# Reading a designed binder's interface on a C1q-like protein, one substitution at a time

The residue to look at first is an aspartate on a loop of the target, because the starting binder points three basic side chains at it. The target is complement C1q-like protein 4 from Saccostrea, possibly just one domain of it, and the binder is a 72-residue minibinder built around two helices. Every structure and every outcome below is computed; nothing has been measured at the bench.

Target sequence: MTSGEVADHSDNFGQFILTLEERVNALEIELTSLKSKLNEENAIRKCECINPVLKKDPQAKNVMADSNRHKKFLIVPTSTDGDKVAFYGYVSGDEFASGRQHIVDFDVIQTNIGNGFHTLSGMFIAPHPGLYVFTWVIQSTWTGIVYTQLMRNSEVVGEVVSDSTHTNEFHSATGIVVTQLNQGDEVYVRRNPNQPSSGHIISRDGYRSSFSGWKI

Starting binder sequence: PNARQLDAGMDINSKLDGAEKRAAALAAALEDGDEEVSADVLERALDRLRDKFDDIQAEFRALVASIRESNQ

A model of the two together, with the target as the first chain:
Amino acid sequence: MTSGEVADHSDNFGQFILTLEERVNALEIELTSLKSKLNEENAIRKCECINPVLKKDPQAKNVMADSNRHKKFLIVPTSTDGDKVAFYGYVSGDEFASGRQHIVDFDVIQTNIGNGFHTLSGMFIAPHPGLYVFTWVIQSTWTGIVYTQLMRNSEVVGEVVSDSTHTNEFHSATGIVVTQLNQGDEVYVRRNPNQPSSGHIISRDGYRSSFSGWKI
Amino acid sequence: PNARQLDAGMDINSKLDGAEKRAAALAAALEDGDEEVSADVLERALDRLRDKFDDIQAEFRALVASIRESNQ
Repeated sequence: MTSGEVADHSDNFGQFILTLEERVNALEIELTSLKSKLNEENAIRKCECINPVLKKDPQAKNVMADSNRHKKFLIVPTSTDGDKVAFYGYVSGDEFASGRQHIVDFDVIQTNIGNGFHTLSGMFIAPHPGLYVFTWVIQSTWTGIVYTQLMRNSEVVGEVVSDSTHTNEFHSATGIVVTQLNQGDEVYVRRNPNQPSSGHIISRDGYRSSFSGWKI
Repeated sequence: PNARQLDAGMDINSKLDGAEKRAAALAAALEDGDEEVSADVLERALDRLRDKFDDIQAEFRALVASIRESNQ
């Protein structure tokens, strides 16, 4: 493929394709840079773990032995509502239902009490052990069928399909799961890799594909 | 360009907007060194972004191939 071949046939469309090519190439360079930065950060963390004394010298100070001084600053009680957990987010735009990327991209967060949901990874990480409810809504339209799963760590704990293959209307499917979690357990919605999803996960004003959860 | 090619280009454009926003958010998270975002979360976020990019790249290559065939 060549950019010159595309440009010869339509000035507006050819320029659009060239712009897309530039953005694809730039994004690849950016991803390579991010990978390098992440690897550097991981190497620094390994060094600090192996040799914590080299990190800095004040860790061994005895300030805590003398620190019971009078202060006006009061610490908020730790037990009031401290274990409340709830989140709600949605997909900001239509997303392919096929391809290598399986985790559904709930990239907008409107509720994140307890800070368990991480848009960077698309995952909820349980900040407290307990019994949780999760629900997700997947929208589809006449061009597709979307199979999704709720994952707890590596285990499938719920499944739903939104099937529009025989209609020219929007459909929505809602999954609901109640499950016990340990602190640190990861919960996320993914496309079922063993089913032939097609078309798009639809998410537009008025009919968002969404993901919510709360601790009981 | 036919209707399918134009639609594919618009889809790629929209997905690039999302992926670029994700890359910027990840870059900001790496610079800030936020203690609430673990190394595992960052690594999964980067893997997820790479998968999204690979899909976009494959779609772009398919679009260019479709354009080339139309010009034959």

That aspartate is D105, and the binder's R22, R48 and K52 all form salt bridges with it in the starting model. Around it are more charged target residues: D94, E95 and D107 are acidic, while R100 is basic. The other half of the site is a long target helix with a greasy stripe running through F13, F16, I17, L20, L27, L31, L34 and L38. Binder helix 1 (L6, I12, L16, L26, L30) and helix 2 (L46, L49, F53, F60, L63, I67) both lay hydrophobic side chains along it.

Each variant is compared with the reference, meaning the best design so far. At the outset that is the starting design. Try to guess each result before reading on.

## 1. R to K at position 22

R22 sits on helix 1. In the reference it forms a salt bridge with the target's D105, hydrogen-bonds to the backbone of T119, and lies against D107 and T119. The substitution keeps the positive charge but changes the head group.

The calculation neither favors nor disfavors this variant, so the reference stays. K22 retains the salt bridge and the backbone hydrogen bond but loses the packing on D107 and T119. The likely reason for the tie is that the charge facing D105 is preserved.

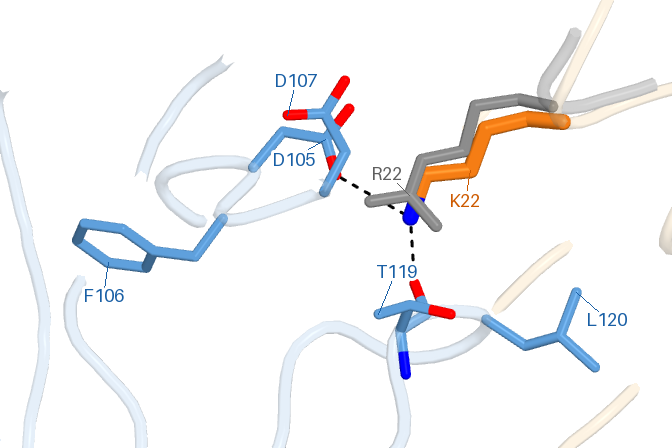
Close-up of R to K at position 22, with the old side chain in gray, the new one in orange and target residues D105, F106, D107, T119 and L120 in blue. Here and below, any dashes link polar atoms that lie close in one sampled model; only those that persist from model to model count as bonds in the text.

## 2. R to I at positions 61 and 68

Both arginines are on helix 2, and neither has a lasting contact with the target. The two substitutions swap charge for grease.

The result is a draw, and the reference is unchanged. Neither isoleucine finds a steady target contact either, which probably explains why so large a chemical change has so little predicted effect on binding.

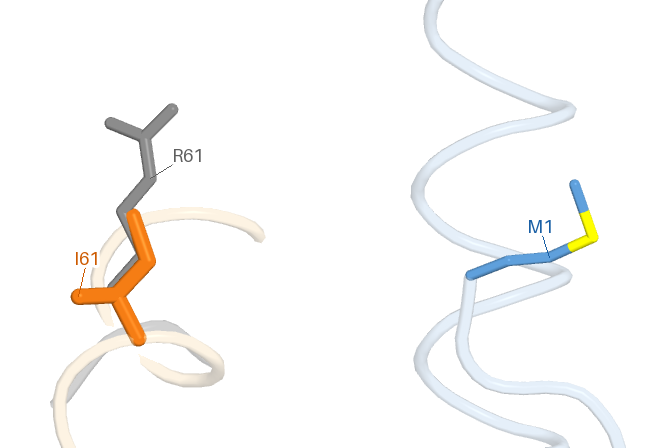
Close-up of R to I at position 61, with target residue M1.

## 3. D to N at position 54

D54, on helix 2, packs against the target's R100 and forms a salt bridge with it. Asparagine is almost the same size but has no charge.

Again the calculation sees no real difference, and D54 stays in the reference. N54 has no steady contact with the target, so a salt bridge disappears at no predicted cost. One possible reason is that the neighboring D55 still holds the backbone of R100 and Q101.

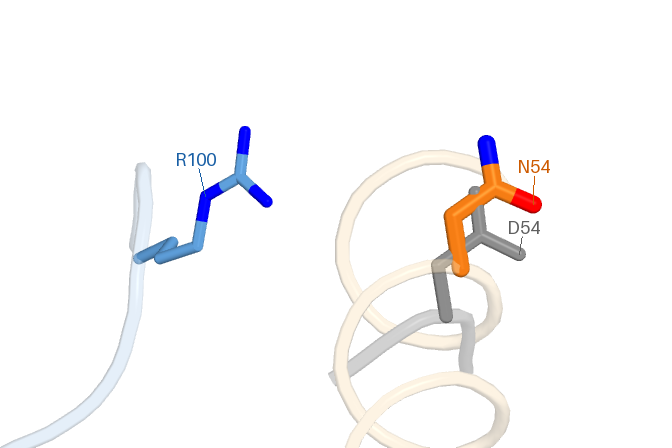
Close-up of D to N at position 54, with target residue R100.

## 4. N to T at position 13, N to R at position 71

N13 is on helix 1, packing on F16 and L20 and hydrogen-bonding to R23 of the target. N71, near the end of the binder, only grazes E5.

This pair is rated level with the reference, which carries on. T13 keeps only slight contact with F16, L20 and R23, and R71 makes only marginal contact with E5 and V6. The contacts at position 13 clearly weaken, and nothing in the model says why that costs nothing.

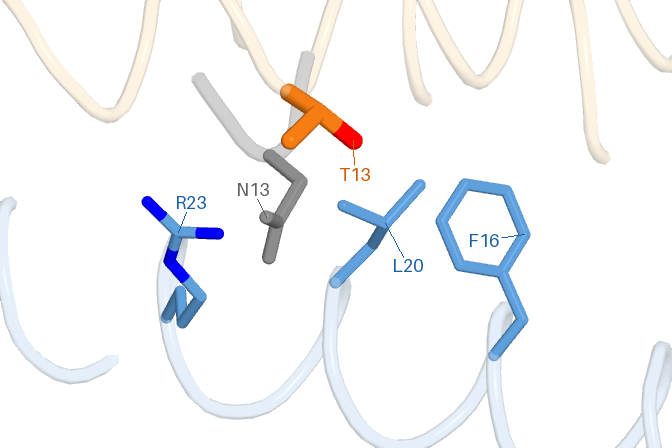
Close-up of N to T at position 13, with target residues F16, L20 and R23.

## 5. P to Y at position 1, A to K at position 23

P1, in the loop before helix 1, packs on the target's F13. A23, on helix 1, just reaches L27, E30 and L34.

Neither favored nor disfavored: the reference holds. Y1 still packs on F13, while K23 now lies along L27, E30 and L34 and forms a salt bridge with E30. A new charge pair need not improve predicted binding, perhaps because such a pair at an exposed edge is largely offset by the loss of water around both charges.

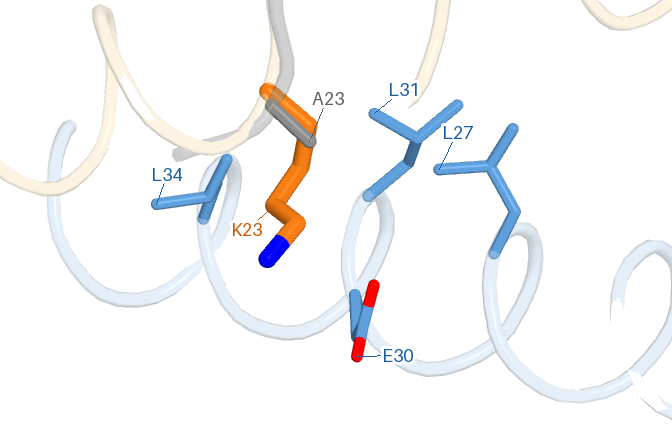
Close-up of A to K at position 23, with target residues L27, E30, L31 and L34.

## 6. R to K at position 22, F to Y at position 53

The position 22 substitution returns, now with a partner. F53, on helix 2, packs on V24, L27, E28 and L31 of the target helix. Tyrosine adds a hydroxyl to the same ring.

The calculation rates this variant on a par with the reference, so neither substitution is kept. K22 behaves as it did alone. Y53 keeps all of the packing and adds hydrogen bonds to E28 and to the backbone of V24. The aromatic ring is conserved, which fits a small net change.

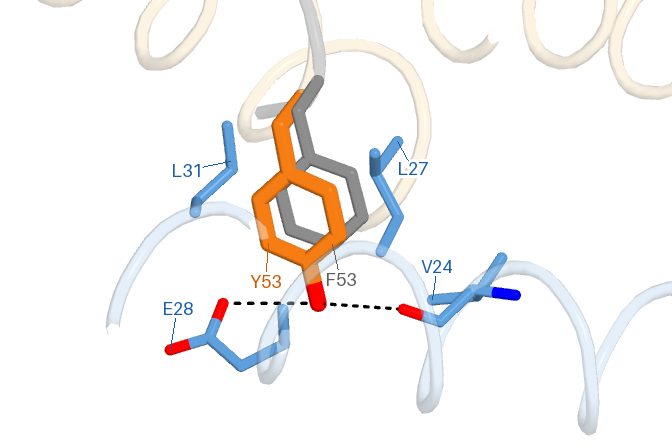
Close-up of F to Y at position 53, with target residues V24, L27, E28 and L31.

## 7. L to M at position 30, E to Q at position 36

L30, toward the end of helix 1, packs on the target's L38. E36 is in the loop between the helices and has no steady target contact.

No preference emerges, and the reference remains. M30 spreads over L34, K37 and L38, and Q36 packs on N115, while L26 elsewhere loses its packing on L34. One greasy side chain replaces another at position 30, so similar predicted binding is unsurprising.

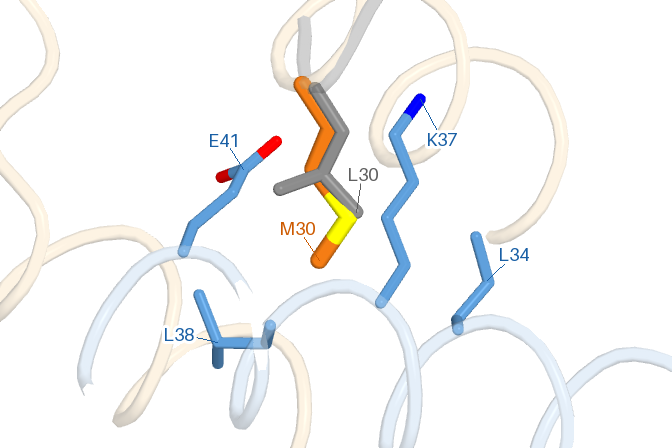
Close-up of L to M at position 30, with target residues L34, K37, L38 and E41.

## 8. G to R at position 18, R to N at position 48

G18, on helix 1, touches nothing on the target. R48, on helix 2, is busy: it packs on D105 and S121, forms a salt bridge with D105, and hydrogen-bonds to the backbone of T119 and S121.

This variant is favored by the calculation and becomes the new reference, with both substitutions carried forward. R18 forms a salt bridge with D107, while N48 packs on I103 and hydrogen-bonds to its backbone. A positive charge has in effect moved from one helix to the other while still facing acidic residues, which may help, but the pair was not separated and neither substitution can claim the gain.

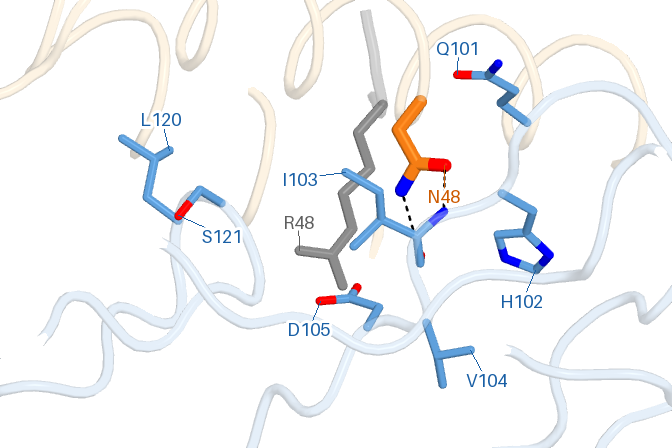
Close-up of R to N at position 48, with target residues Q101, H102, I103, V104, D105, L120 and S121.

## 9. L to R at position 16, E to I at position 59

L16, on helix 1, packs on the target's R23 and V24. E59, on helix 2, packs on F96.

The variant is strongly disfavored, and the reference stands. The model no longer places the binder reliably, so there are no new contacts to interpret. Putting a positive charge beside R23, in place of a hydrophobic side chain, is a plausible cause, though E to I at position 59 may share the blame.

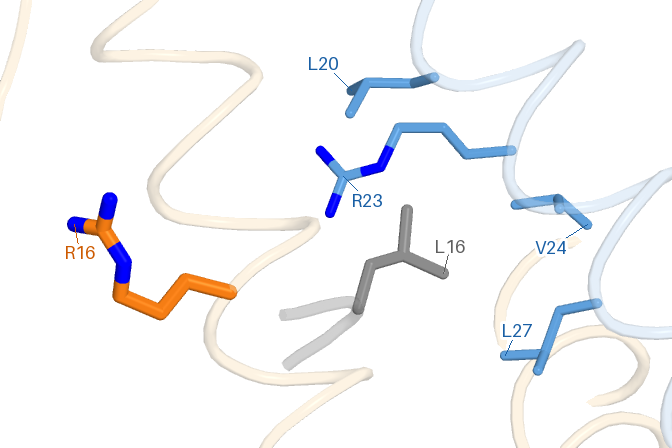
Close-up of L to R at position 16, with the variant laid onto the earlier design's pose and target residues L20, R23, V24 and L27.

## 10. S to H at position 14

S14 is on helix 1 and has no steady target contact in the reference. Histidine is larger, aromatic and polar.

Here the calculation favors the substitution, and H14 joins the reference. It hydrogen-bonds to the backbone of D94 and packs on F96, while D55 gains a salt bridge with R100. Filling an empty spot with a ring that can also hydrogen-bond is the likely benefit.

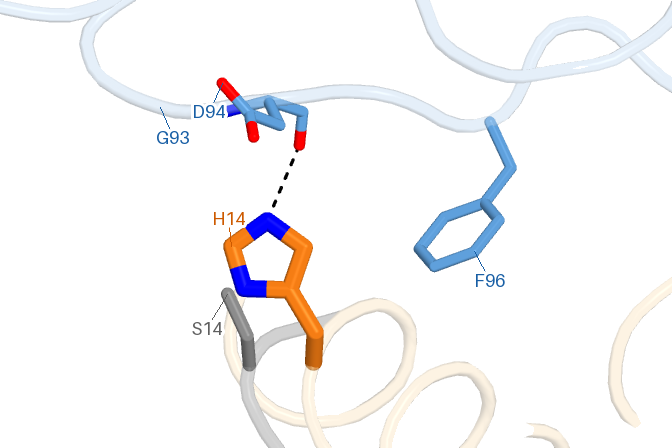
Close-up of S to H at position 14, with target residues G93, D94 and F96.

## 11. R to Y at position 18

R18 now forms salt bridges with the target's E95 and D107, hydrogen-bonds to S92 and to the backbone of D105, and packs on E95. Tyrosine offers size and a hydroxyl but no charge.

The calculation disfavors it, and R18 stays. Y18 only packs on E95 and D105. Losing the positive charge among acidic residues is the probable reason, and no second substitution clouds the comparison.

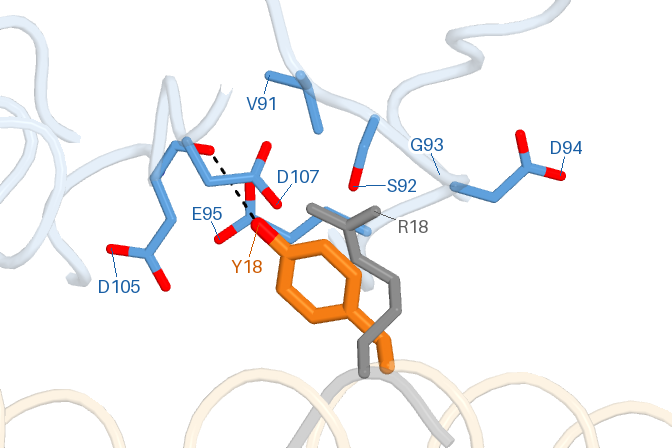
Close-up of R to Y at position 18, with target residues V91, S92, G93, D94, E95, D105 and D107.

## 12. L to I at position 46

L46, on helix 2, packs on L34 and K35 of the target helix. Isoleucine has the same number of carbons in a different shape.

It comes out even, leaving the reference as it was. I46 packs on L34, K35 and L38, while H14 loses its packing on F96. With size and greasiness matched, a tie is what one would expect.

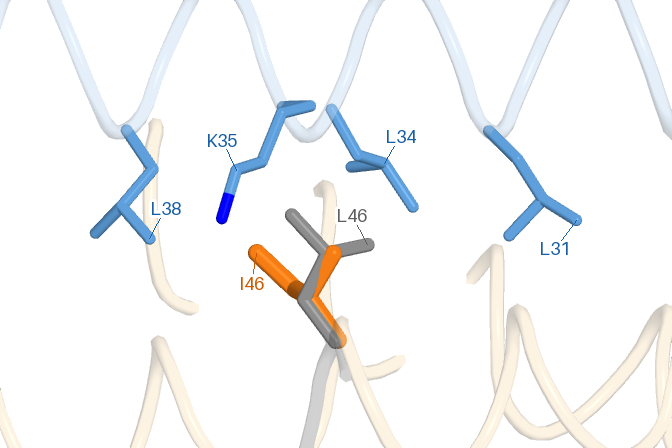
Close-up of L to I at position 46, with target residues L31, L34, K35 and L38.

## 13. E to R at position 43

E43, on helix 2, packs on the target's L38 and hydrogen-bonds to N42. Arginine reverses its charge.

Even this reversal leaves the prediction essentially unmoved, and E43 is retained. R43 makes only fleeting contact with L38 and N42. The position probably lies at the rim, where little depends on it.

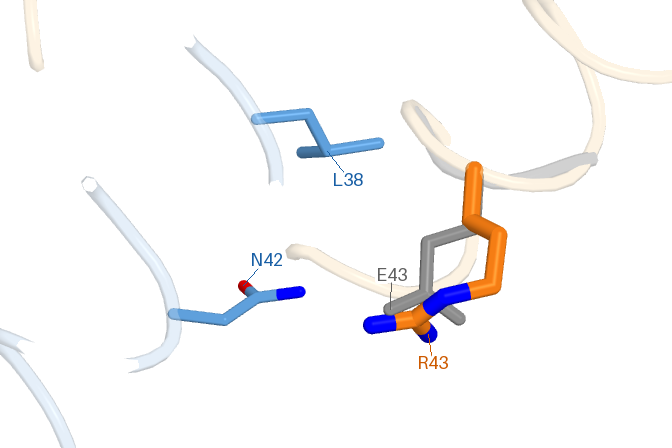
Close-up of E to R at position 43, with target residues L38 and N42.

## 14. D to E at position 11, E to T at position 43

D11, on helix 1, packs on the target's F96. E43 has the same contacts as before, with L38 and N42.

The calculation is indifferent, and the reference continues. E11 still packs on F96 and adds a hydrogen bond to H200, while T43 hardly reaches L38 or N42. The acid at position 11 is merely lengthened, and position 43 again seems to matter little.

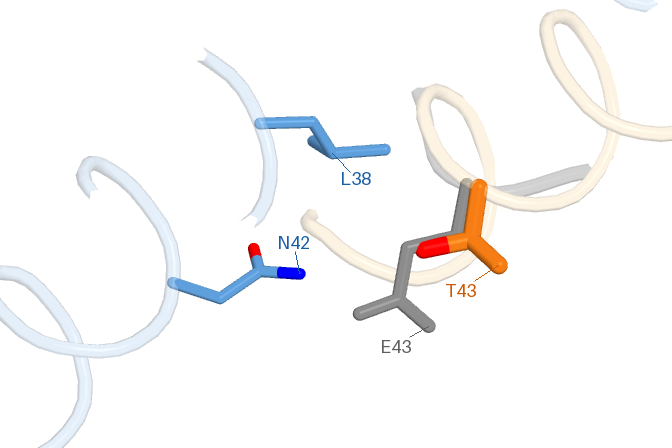
Close-up of E to T at position 43, with target residues L38 and N42.

## 15. F to R at position 53, A to D at position 58

F53 still packs on V24, L27, E28 and L31. A58, one helical turn further along helix 2, has no steady target contact.

Favored by the calculation, this variant becomes the reference, with both substitutions kept. R53 still packs on L27, E28 and L31, and adds a salt bridge with E28 and a hydrogen bond to the backbone of V24. D58 forms a salt bridge with R100. Each new charge meets its opposite, a likely reason for the gain, but the two were never tested apart.

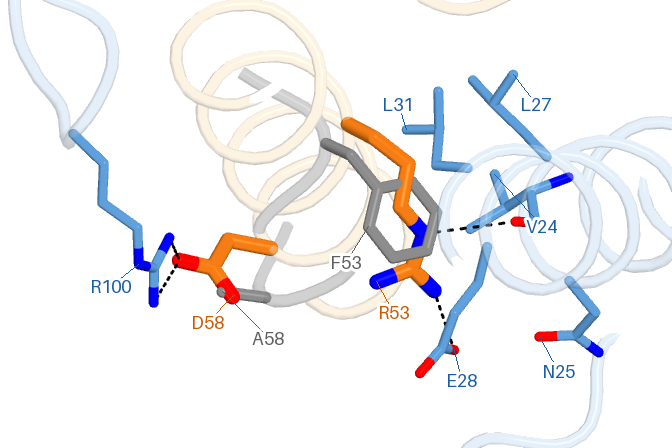
Close-up of F to R at position 53 and A to D at position 58, with target residues V24, N25, L27, E28, L31 and R100.

## 16. L to K at position 30, R to W at position 53

L30 packs on L34, K37 and L38. R53 has the contacts just described, including the salt bridge with E28.

This variant is disfavored, so L30 and R53 remain. K30 gains a salt bridge with E41 but loses L38. W53 packs on V24, L27, E28 and L31 and hydrogen-bonds to the backbone of V24, without the charge pair to E28. That loss may matter, but the two substitutions cannot be told apart.

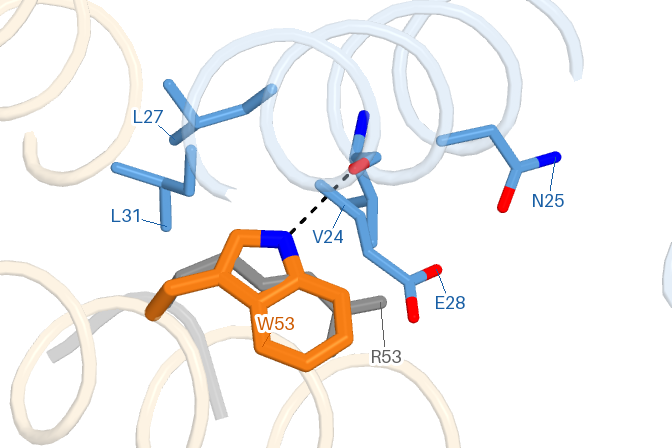
Close-up of R to W at position 53, with target residues V24, N25, L27, E28 and L31.

## 17. E to F at position 43, R to N at position 61

E43 now forms a salt bridge with the target's K35 and packs on L38. R61 still has no steady target contact.

The outcome is neutral, and the reference is kept. F43 packs on L38 and N42 but gives up the salt bridge with K35; N61 touches nothing. Packing gained may roughly balance charge lost.

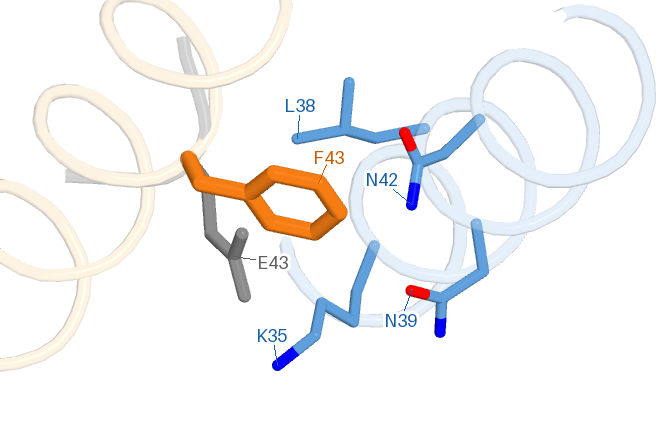
Close-up of E to F at position 43, with target residues K35, L38, N39 and N42.

## The best design and what this target wants

The overall best is the reference that emerged from variant 15. It differs from the start by S14H, G18R, R48N, F53R and A58D, and the calculation favors it strongly over the starting design.

Final binder sequence: PNARQLDAGMDINHKLDRAEKRAAALAAALEDGDEEVSADVLERALDNLRDKRDDIQDEFRALVASIRESNQ

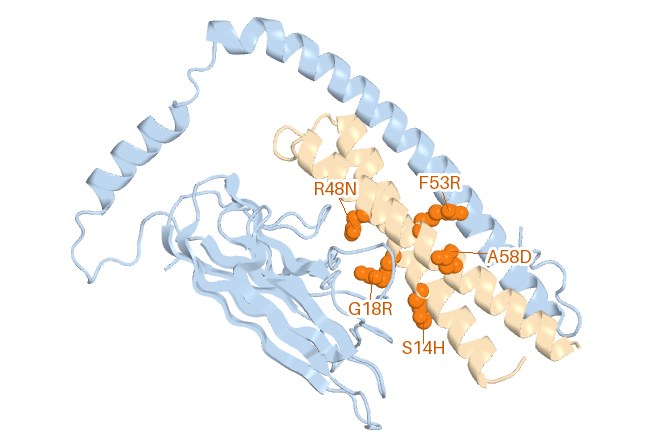
The whole final complex, with the target in pale blue, the binder in pale orange and the side chains that differ from the start shown as orange spheres.

The predictions favor a binder that meets the target's acidic loops with positive charge. Position 18 is the clearest case: arginine there beats tyrosine in a clean comparison. At position 22, lysine does as well as arginine, so charge appears to matter more than the exact head group. Position 48 works as asparagine in the best design, but it arrived together with R18.

Along the target helix, the calculation favors keeping hydrophobic side chains at positions 16, 30 and 46. Leucine, methionine and isoleucine look interchangeable where they were swapped, at 30 and 46. L6, I12, L49, F60, L63 and I67 also line this stripe, though none was tested. Position 53 accepts phenylalanine or tyrosine, and arginine looks better still beside E28, with the caveat that D58 came with it.

Near R100, acidic side chains at 55 and 58 fit the charge, yet the salt bridge from D54 proved dispensable. Histidine at 14 is favored, but its modelled contacts do not persist in the final complex, so its benefit is hard to explain.

What the predictions warn against is arginine at 16 together with isoleucine at 59, lysine at 30 together with tryptophan at 53, and an uncharged residue at 18. Positions 43 and 61 tolerate everything tried, which makes them better places to tune other properties than to seek affinity.